# Side-chain replacements in a minibinder against a Nitrososphaerota topoisomerase

The target is a topoisomerase from Nitrososphaerota.

Target sequence: MLVSEQEILELKEFIFQLNAIENGVVIVEGKRDSNALRKIGYTGKVLEFHRFTGMINFTDSVAKFERLIILFDRDKKGRTLTGKTIQLLQRRTKVDLTFKRKLRIITKGKIMFIEQLVSYESYLA

Starting binder sequence: QIPRFDTVQESNALIRSALRALGFSPAGAEEYAEPILVEAVAAEDDGEDEVTEEDAADAGNDDESDNLRIYRRLLRQTRRYIRRHGLRPQ

Structure prediction before any mutation:
């Protein structure tokens, strides 16, 4: 994968900003996604949707957190999870779309799945 | 200066304000803002949301430029939803 110097700089800033969030929890679909975030330098809390027993169990469990940073995949399943998360949680806690939007812009839409972020690991050393 | 749209709640508020400006009642704006937001976010993921000349002119990568792009995108999606569903102000 070809990665420009500007893209690397912006992704470093993305990780710095993400790590600076207090009282925030990053939400991903599964283990490969959380592992990819760790590999590119995220050190905060991450929860995986697939460790919960369905959408209602998930939303009830995470509503207690002050800020949810949504990073589901961009495929059809991920879009559905994002939409349902907005519908079920927007009146219960802060649902943050900032980083999902930044990531799409930074990577120019090249990644569909959060786990693909592992491809940046060698550039971020 | 444009408002921040970092959260779902802030994006929903923008969409409600846009609907009100188009003549929808407070109840109508509240009713339609959530489905508009859900569709807008899905379009962002799907890649259906094209970069406009205004977005390209804001070539900066700072928070202000990002926020302006979000603002314009939400307004475009609001108008698209109204058109697609044949909604009339009431």
């Amino acid at each position: 994968m070809l990665v420009s110097e500007q893209e690397i700089l912006e992704l470093k800033e993305f990780i710095f900003q993400l790590n600076a969030i207090e009282n925030g929890v990053v939400i991903v679909e599964g283990k490969r996604d959380s592992n990819a975030l760790r590999k590119i330098g995220y050190t905060g809390k991450v929860l995986e949707f697939h460790r919960f027993t369905g959408m209602i169990n998930f939303t009830d469990s995470v509503a207690k957190f002050e800020r949810l940073i949504i990073l589901f995949d961009r495929d059809k399943k991920g879009r559905t999870l994002t939409g349902k998360t907005i519908q079920l949680l927007q009146r219960r806690t802060k649902v943050d779309l900032t980083f999902k939007r930044k990531l799409r812009i930074i990577t120019k839409g090249k990644i569909m799945f959060i786990e693909q972020l592992v491809s940046y690991e060698s550039y971020l050393a | 200066q444009i408002p921040r749209f970092d959260t779902v709640q802030e994006s929903n508020a923008l969409i409600r304000s846009a609907l009100r400006a188009l003549g929808f009642s407070p109840a109508g704006a509240e009713e339609y803002a959530e489905p508009i937001l859900v569709e807008a976010v899905a379009a962002e993921d799907d890649g259906e949301d094209e970069v406009t000349e205004e977005d390209a002119a804001d070539a900066g990568n700072d928070d202000e430029s990002d926020n302006l792009r979000i603002y314009r995108r939400l307004l475009r999606q609001t108008r698209r939803y109204i058109r697609r569903h044949g909604l009339r102000p009431q």

All structures and binding outcomes here are computed predictions, untested by experiment.

## D46A

What does D46A, in the binder's second helix, do to the starting design? Predicted affinity rises. Asp46 forms a salt bridge with target Arg79, whereas alanine only rests against it. Elsewhere, binder Glu30 gains a salt bridge to target Arg91 and binder Val38 meets target Ile86, so a subtle repositioning may outweigh the lost charge pair. This variant becomes the baseline, the design that subsequent replacements are made in and compared with.

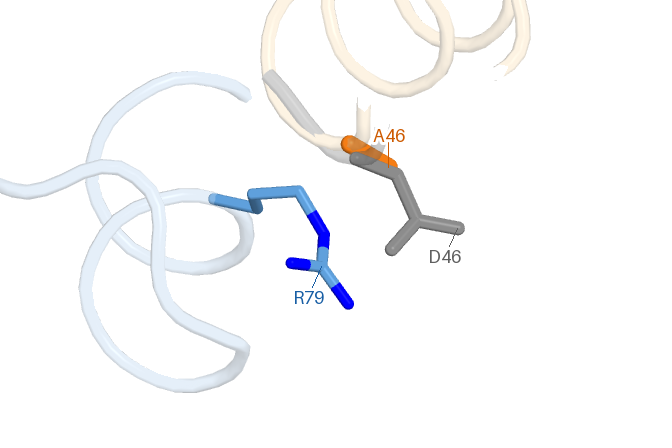
D46A beside target Arg79, with the old side chain gray, the new one orange and the target blue. Throughout, dashed lines are the polar contacts of just the one model drawn; the text follows the consensus of the predictions, so the two can differ.

## T52D

Does adding a negative charge to a binder loop with T52D matter? The replacement is predicted to be tolerated, with no clear benefit. Neither threonine nor aspartate makes lasting contact with the target, and the baseline keeps Thr52.

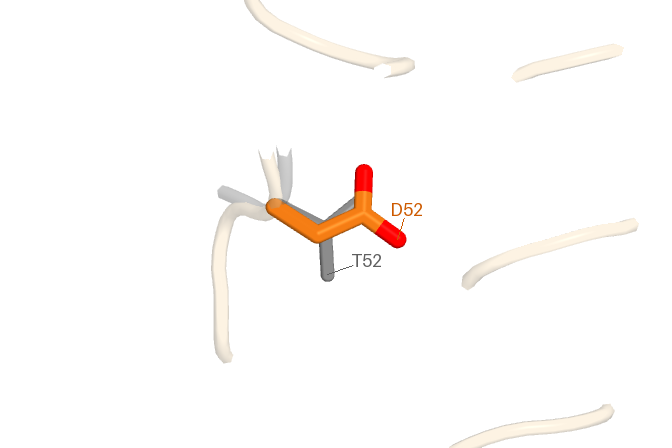
T52D, with no target residue near enough to draw.

## V8W

How does V8W, in the binder's first helix, fare? Predicted affinity falls sharply. Val8 nestles among target Ile86, Gln90, Val95 and Leu97, and its backbone hydrogen-bonds to that of Val95. With tryptophan, the binder cannot be placed reliably, probably because the large ring does not fit this space. Val8 stays.

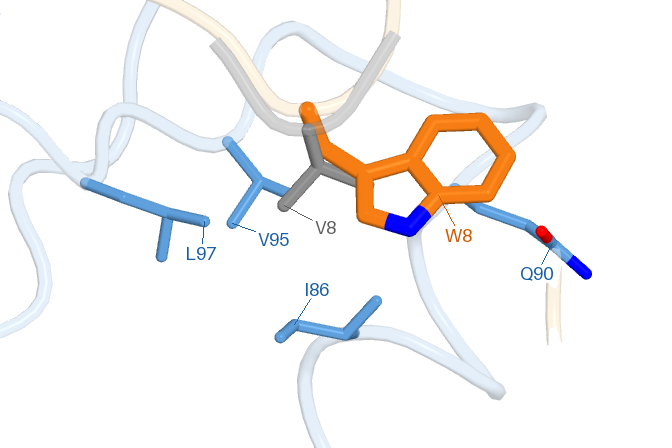
V8W among target Ile86, Gln90, Val95 and Leu97.

## Q9D and D45E

What happens when Q9D in the first helix accompanies D45E in the second? The variant is a far poorer predicted binder and is set aside. Binder Gln9 hydrogen-bonds to the target backbone at Gln90, Thr93 and Val95, while aspartate, which lacks the amide donor, only grazes Gln90. Binder Glu45 preserves Asp45's backbone hydrogen bond to target Arg74 and salt bridge to Lys100, but stops packing against Arg74.

Binder Asp6, Asn61 and Asp63 also lose bonds to target Leu97, Glu10 and Lys102, respectively. This trial cannot divide the blame between the replacements.

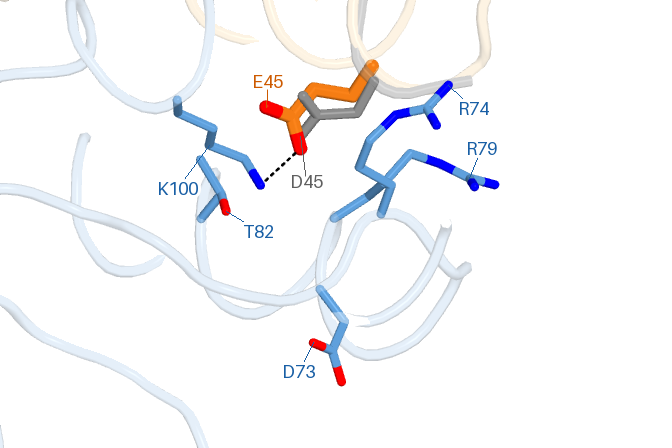
D45E with target Asp73, Arg74, Arg79, Thr82 and Lys100.

## A46V

Does the branched side chain of A46V make a difference? Predicted affinity holds about level. Valine leans on target Arg79 as alanine does, while binder Asp6 gains a backbone hydrogen bond to target Thr98 and binder Val38 leaves target Ile86. The extra bulk appears to add little, and Ala46 remains.

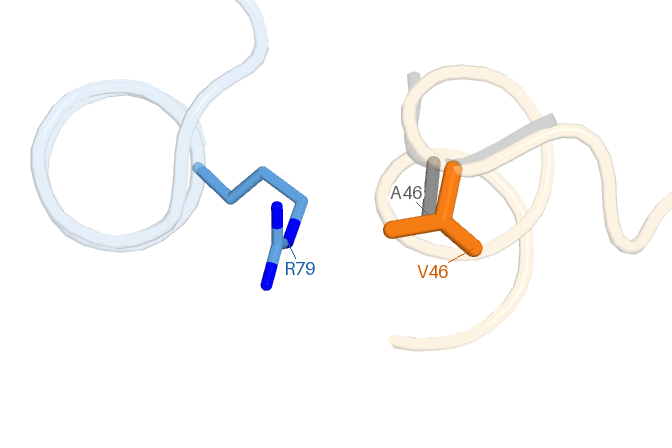
A46V next to target Arg79.

## D45P

What follows from placing proline in the second helix with D45P? The replacement is predicted to be severely damaging. Asp45 lies against target Arg74 and Arg79, bonds to Arg74 through its backbone and pairs with Lys100. The proline variant yields no trustworthy bound arrangement. Lost charge and a distorted helix are both plausible causes, and the baseline retains Asp45.

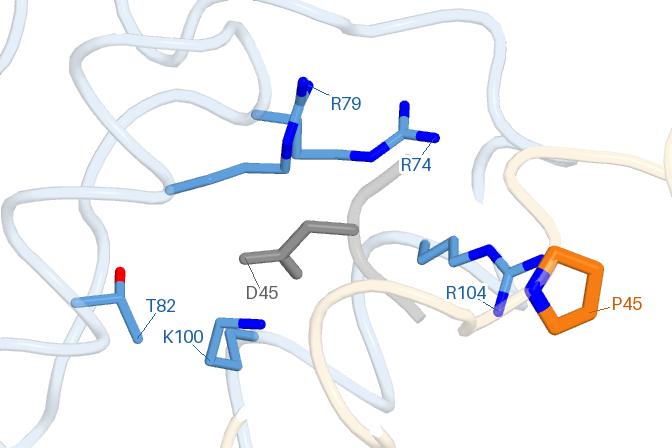
D45P laid onto the earlier design's pose, with target Arg74, Arg79, Thr82, Lys100 and Arg104.

## D66A

How does the fourth helix respond to D66A? The modelled interface is about as good as before. Binder Asp66 only brushes target Lys102 and Ile105, and alanine makes no persistent contact, so there seems little to lose. The replacement is not kept.

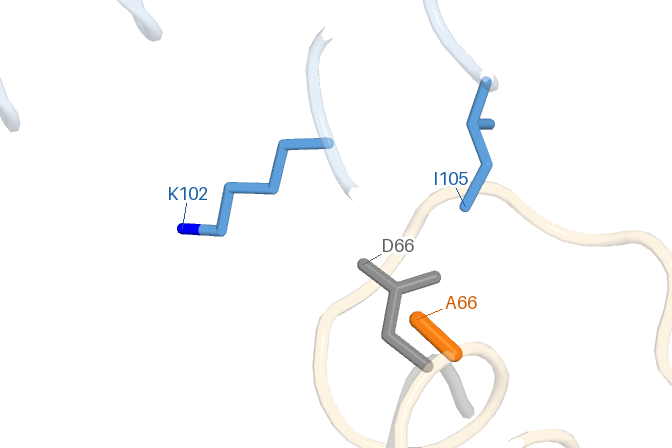
D66A near target Lys102 and Ile105.

## E30Y

What does an aromatic ring do in the second helix, with E30Y? Predicted affinity is essentially unchanged. Glu30's salt bridge to target Arg91 disappears and tyrosine finds no steady partner, which suggests that the bridge contributes little. The baseline stands.

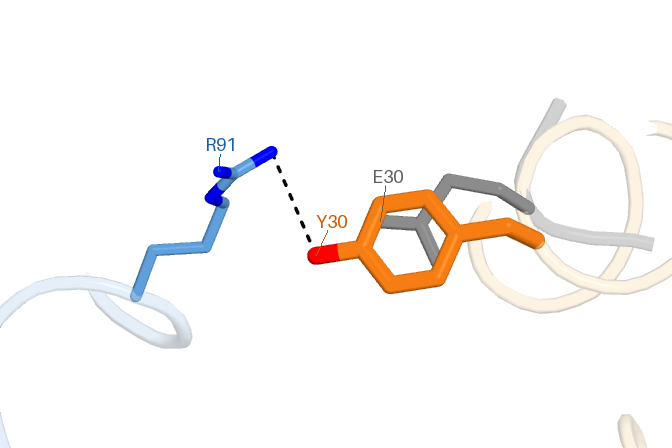
E30Y beside target Arg91.

## E30M

And what of a flexible, nonpolar side chain there, with E30M? This replacement is predicted to be tolerated. Methionine also gives up target Arg91, and binder Asn61 loses its hydrogen bond to target Glu10. Glu30 stays, although both trials imply that its charge is dispensable.

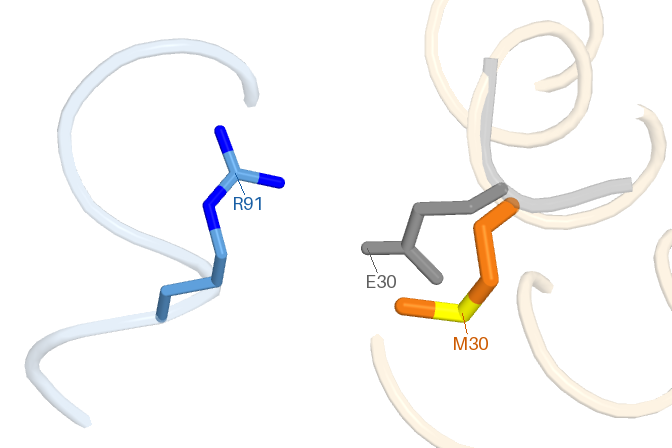
E30M beside target Arg91.

## V8A

What comes of shortening binder position 8 with V8A? The modelled interface improves, and Ala8 enters the baseline. Alanine still touches target Ile86 and Val95 and keeps the backbone bond to Val95, but no longer reaches Gln90 or Leu97. Among other shifts, binder Leu37 now meets target Ile86, and binder Val38 trades Ile86 for target Gly83. Taken with the tryptophan result, this suggests that a small residue lets the second helix settle more favorably.

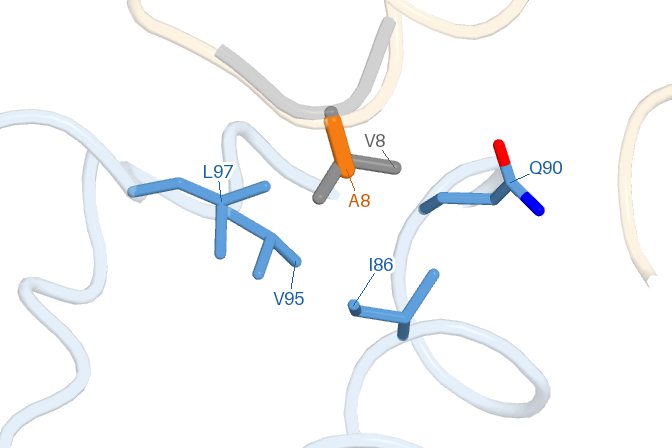
V8A among target Ile86, Gln90, Val95 and Leu97.

## D66I

How does exchanging an acid for a branched hydrocarbon, D66I, turn out? The variant is expected to be a stronger binder and becomes the baseline. Asp66 has no stable target contact at this stage, whereas isoleucine sits against target Ile105. Binder Asn61 also regains target Glu10, and binder Asp6 packs against target Thr98. Since alanine brought no gain, the likely benefit is a nonpolar side chain large enough to reach Ile105.

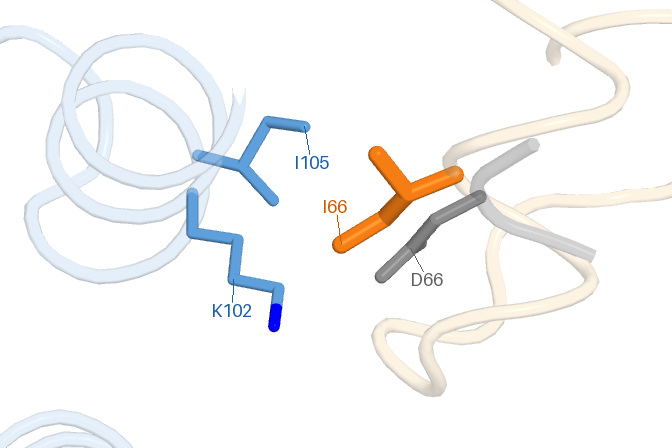
D66I near target Lys102 and Ile105.

## Q9F

What is the effect of Q9F in the first helix? Predicted affinity stays much the same. Gln9's hydrogen bonds to the target backbone at Gln90 and Thr93 give way to glancing contacts with Gln90 and Arg91. Those bonds therefore seem inessential here, and their loss alone may not explain the earlier Q9D and D45E result. Gln9 is retained.

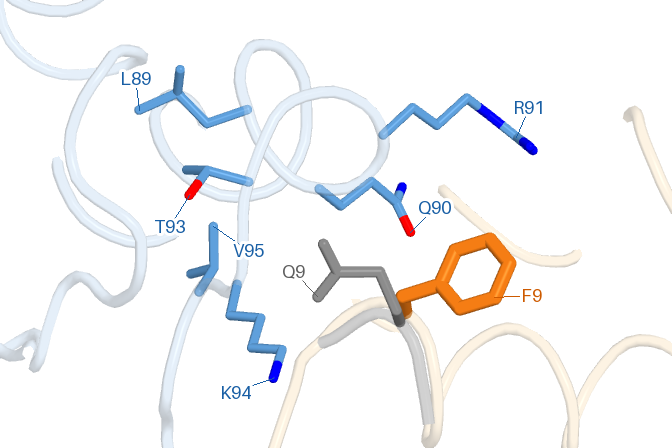
Q9F with target Leu89, Gln90, Arg91, Thr93, Lys94 and Val95.

## A42D and D45E

How do A42D and D45E behave together in the second helix? The pair is predicted to be tolerated, without advantage, and is not carried forward. Binder Ala42 scarcely reaches target Arg79, while aspartate forms a salt bridge with it. Binder Glu45 again keeps the bonds to target Arg74 and Lys100. Glutamate is thus acceptable in this setting, which casts suspicion on Q9D in the earlier pair, though Asp42 could be masking a cost.

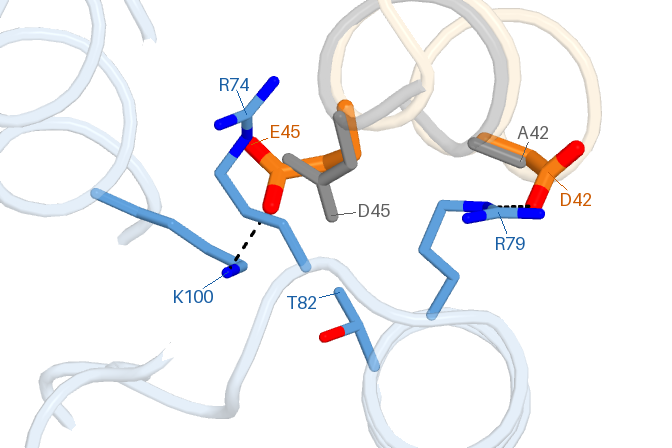
D45E and A42D with target Arg74, Arg79, Thr82 and Lys100.

## F5L and E34T

What results from F5L in the binder's opening loop plus E34T in its second helix? The combination is predicted to be advantageous, and both join the baseline. Phe5's backbone hydrogen bond to target Arg101 is lost, leaving leucine in only faint contact. Thr34 keeps glutamate's packing against target Gln87 and hydrogen bond to Gln90, but not its salt bridge to Arg91. These contacts do not explain the gain, and neither replacement can be credited alone.

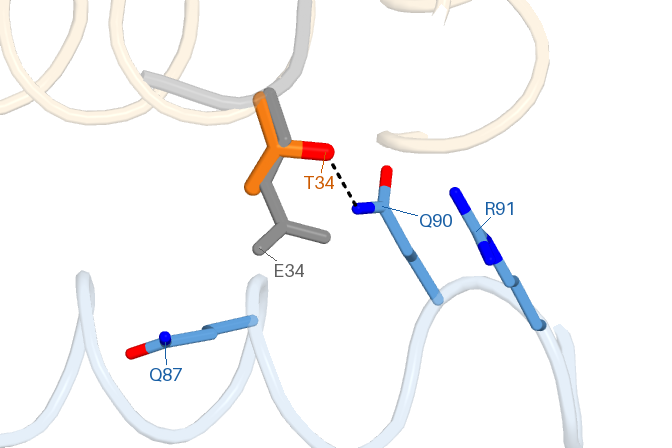
E34T with target Gln87, Gln90 and Arg91.

## D45K and I70D

What if D45K reverses a charge in the second helix while I70D adds one in the fourth? The modelled interface deteriorates, so neither is kept. Binder Lys45 loses the salt bridge to target Lys100 and only skims Arg74 and Arg79, and binder Ala46 parts from Arg79 too. Binder Asp70 keeps isoleucine's contact with target Arg101 and adds a salt bridge. Repulsion between Lys45 and its positive surroundings is the likelier cause, although this trial does not isolate it.

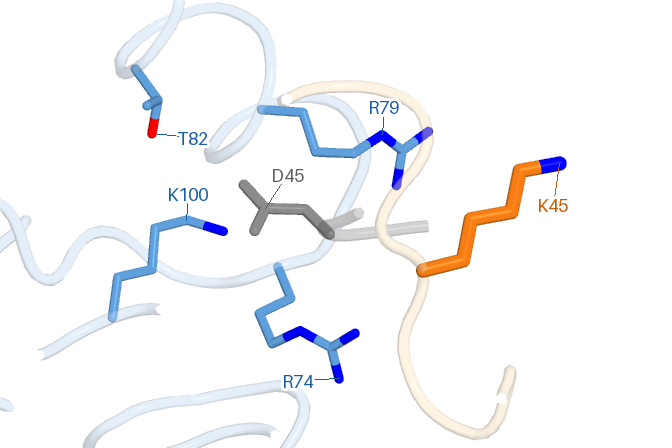
D45K with target Arg74, Arg79, Thr82 and Lys100.

## I66V

Does removing one carbon with I66V matter? The variant is a comparable predicted binder. Valine contacts target Ile105 just as isoleucine does, so either branched side chain seems sufficient. The baseline keeps Ile66.

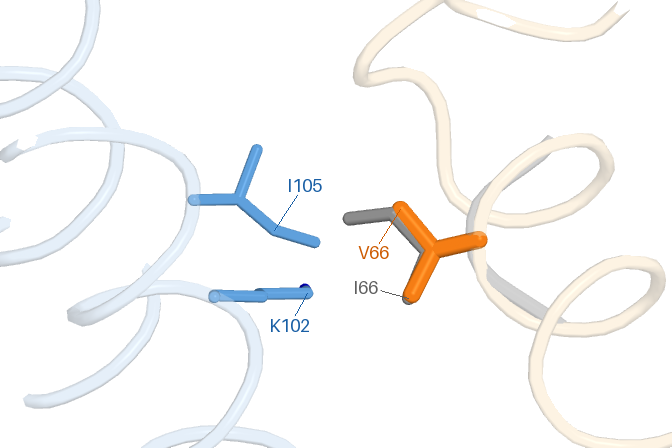
I66V near target Lys102 and Ile105.

## E44D

What does a shorter acid, E44D, do in the second helix? Predicted affinity hardly moves. Glu44 pairs with target Arg101, whereas aspartate pairs with and rests against Arg104, keeping the backbone hydrogen bond to that residue. Binder Ser11 picks up a hydrogen bond to Arg101. One charge pair apparently substitutes for another, and Glu44 stays.

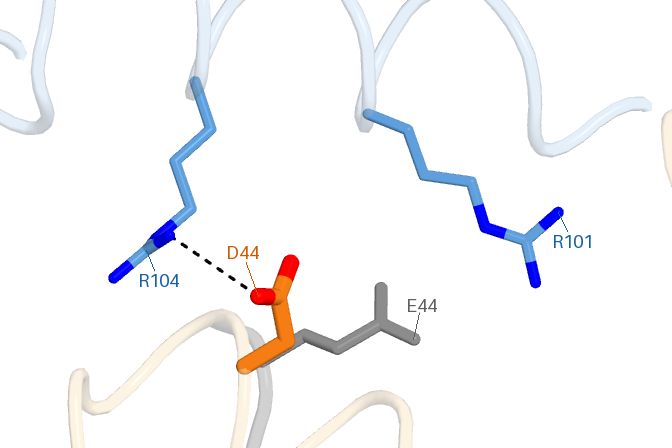
E44D with target Arg101 and Arg104.

## F5L, V8A, E34T, D46A and D66I together

The best design overall carries these five replacements. It is a far better predicted binder than the start, with a confidently modelled interface.

Its sequence: QIPRLDTAQESNALIRSALRALGFSPAGAEEYATPILVEAVAAEDAGEDEVTEEDAADAGNDDESINLRIYRRLLRQTRRYIRRHGLRPQ

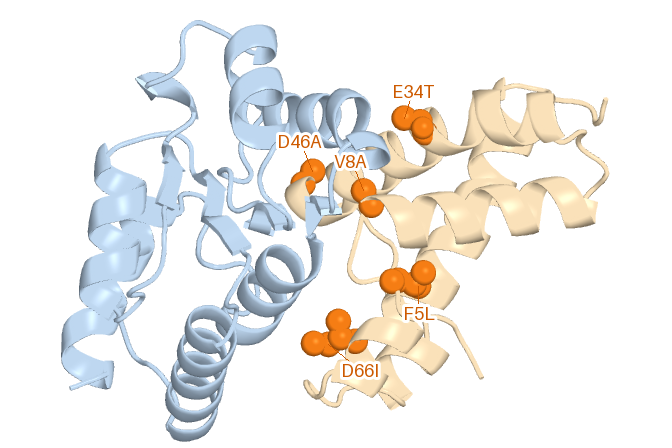
The whole final complex, with the target pale blue, the binder pale orange and side chains that differ from the start as orange spheres.

## What this target wants from a binder

Around target Ile86 and Val95, the predictions favor compact nonpolar packing: alanine at binder position 8, with Leu37, Val38 and Val41 also covering Ile86. Backbone hydrogen bonds join binder positions 6 and 8 to target Leu97 and Val95, and binder Asn12 and Thr34 supply polar partners for target Gln90. Against target Ile105, isoleucine or valine is favored at binder position 66.

Near target Arg74, Arg79 and Lys100, the predictions favor an acid at binder position 45, but alanine or valine at 46. Either acid serves at binder position 44, facing target Arg101 and Arg104. Not every salt bridge helps, since those from binder positions 30 and 46 can go without lowering predicted affinity.

The models argue against tryptophan at binder position 8 and proline at 45. Lysine at 45 and aspartate at 9 also look best avoided, though that evidence comes only from paired replacements.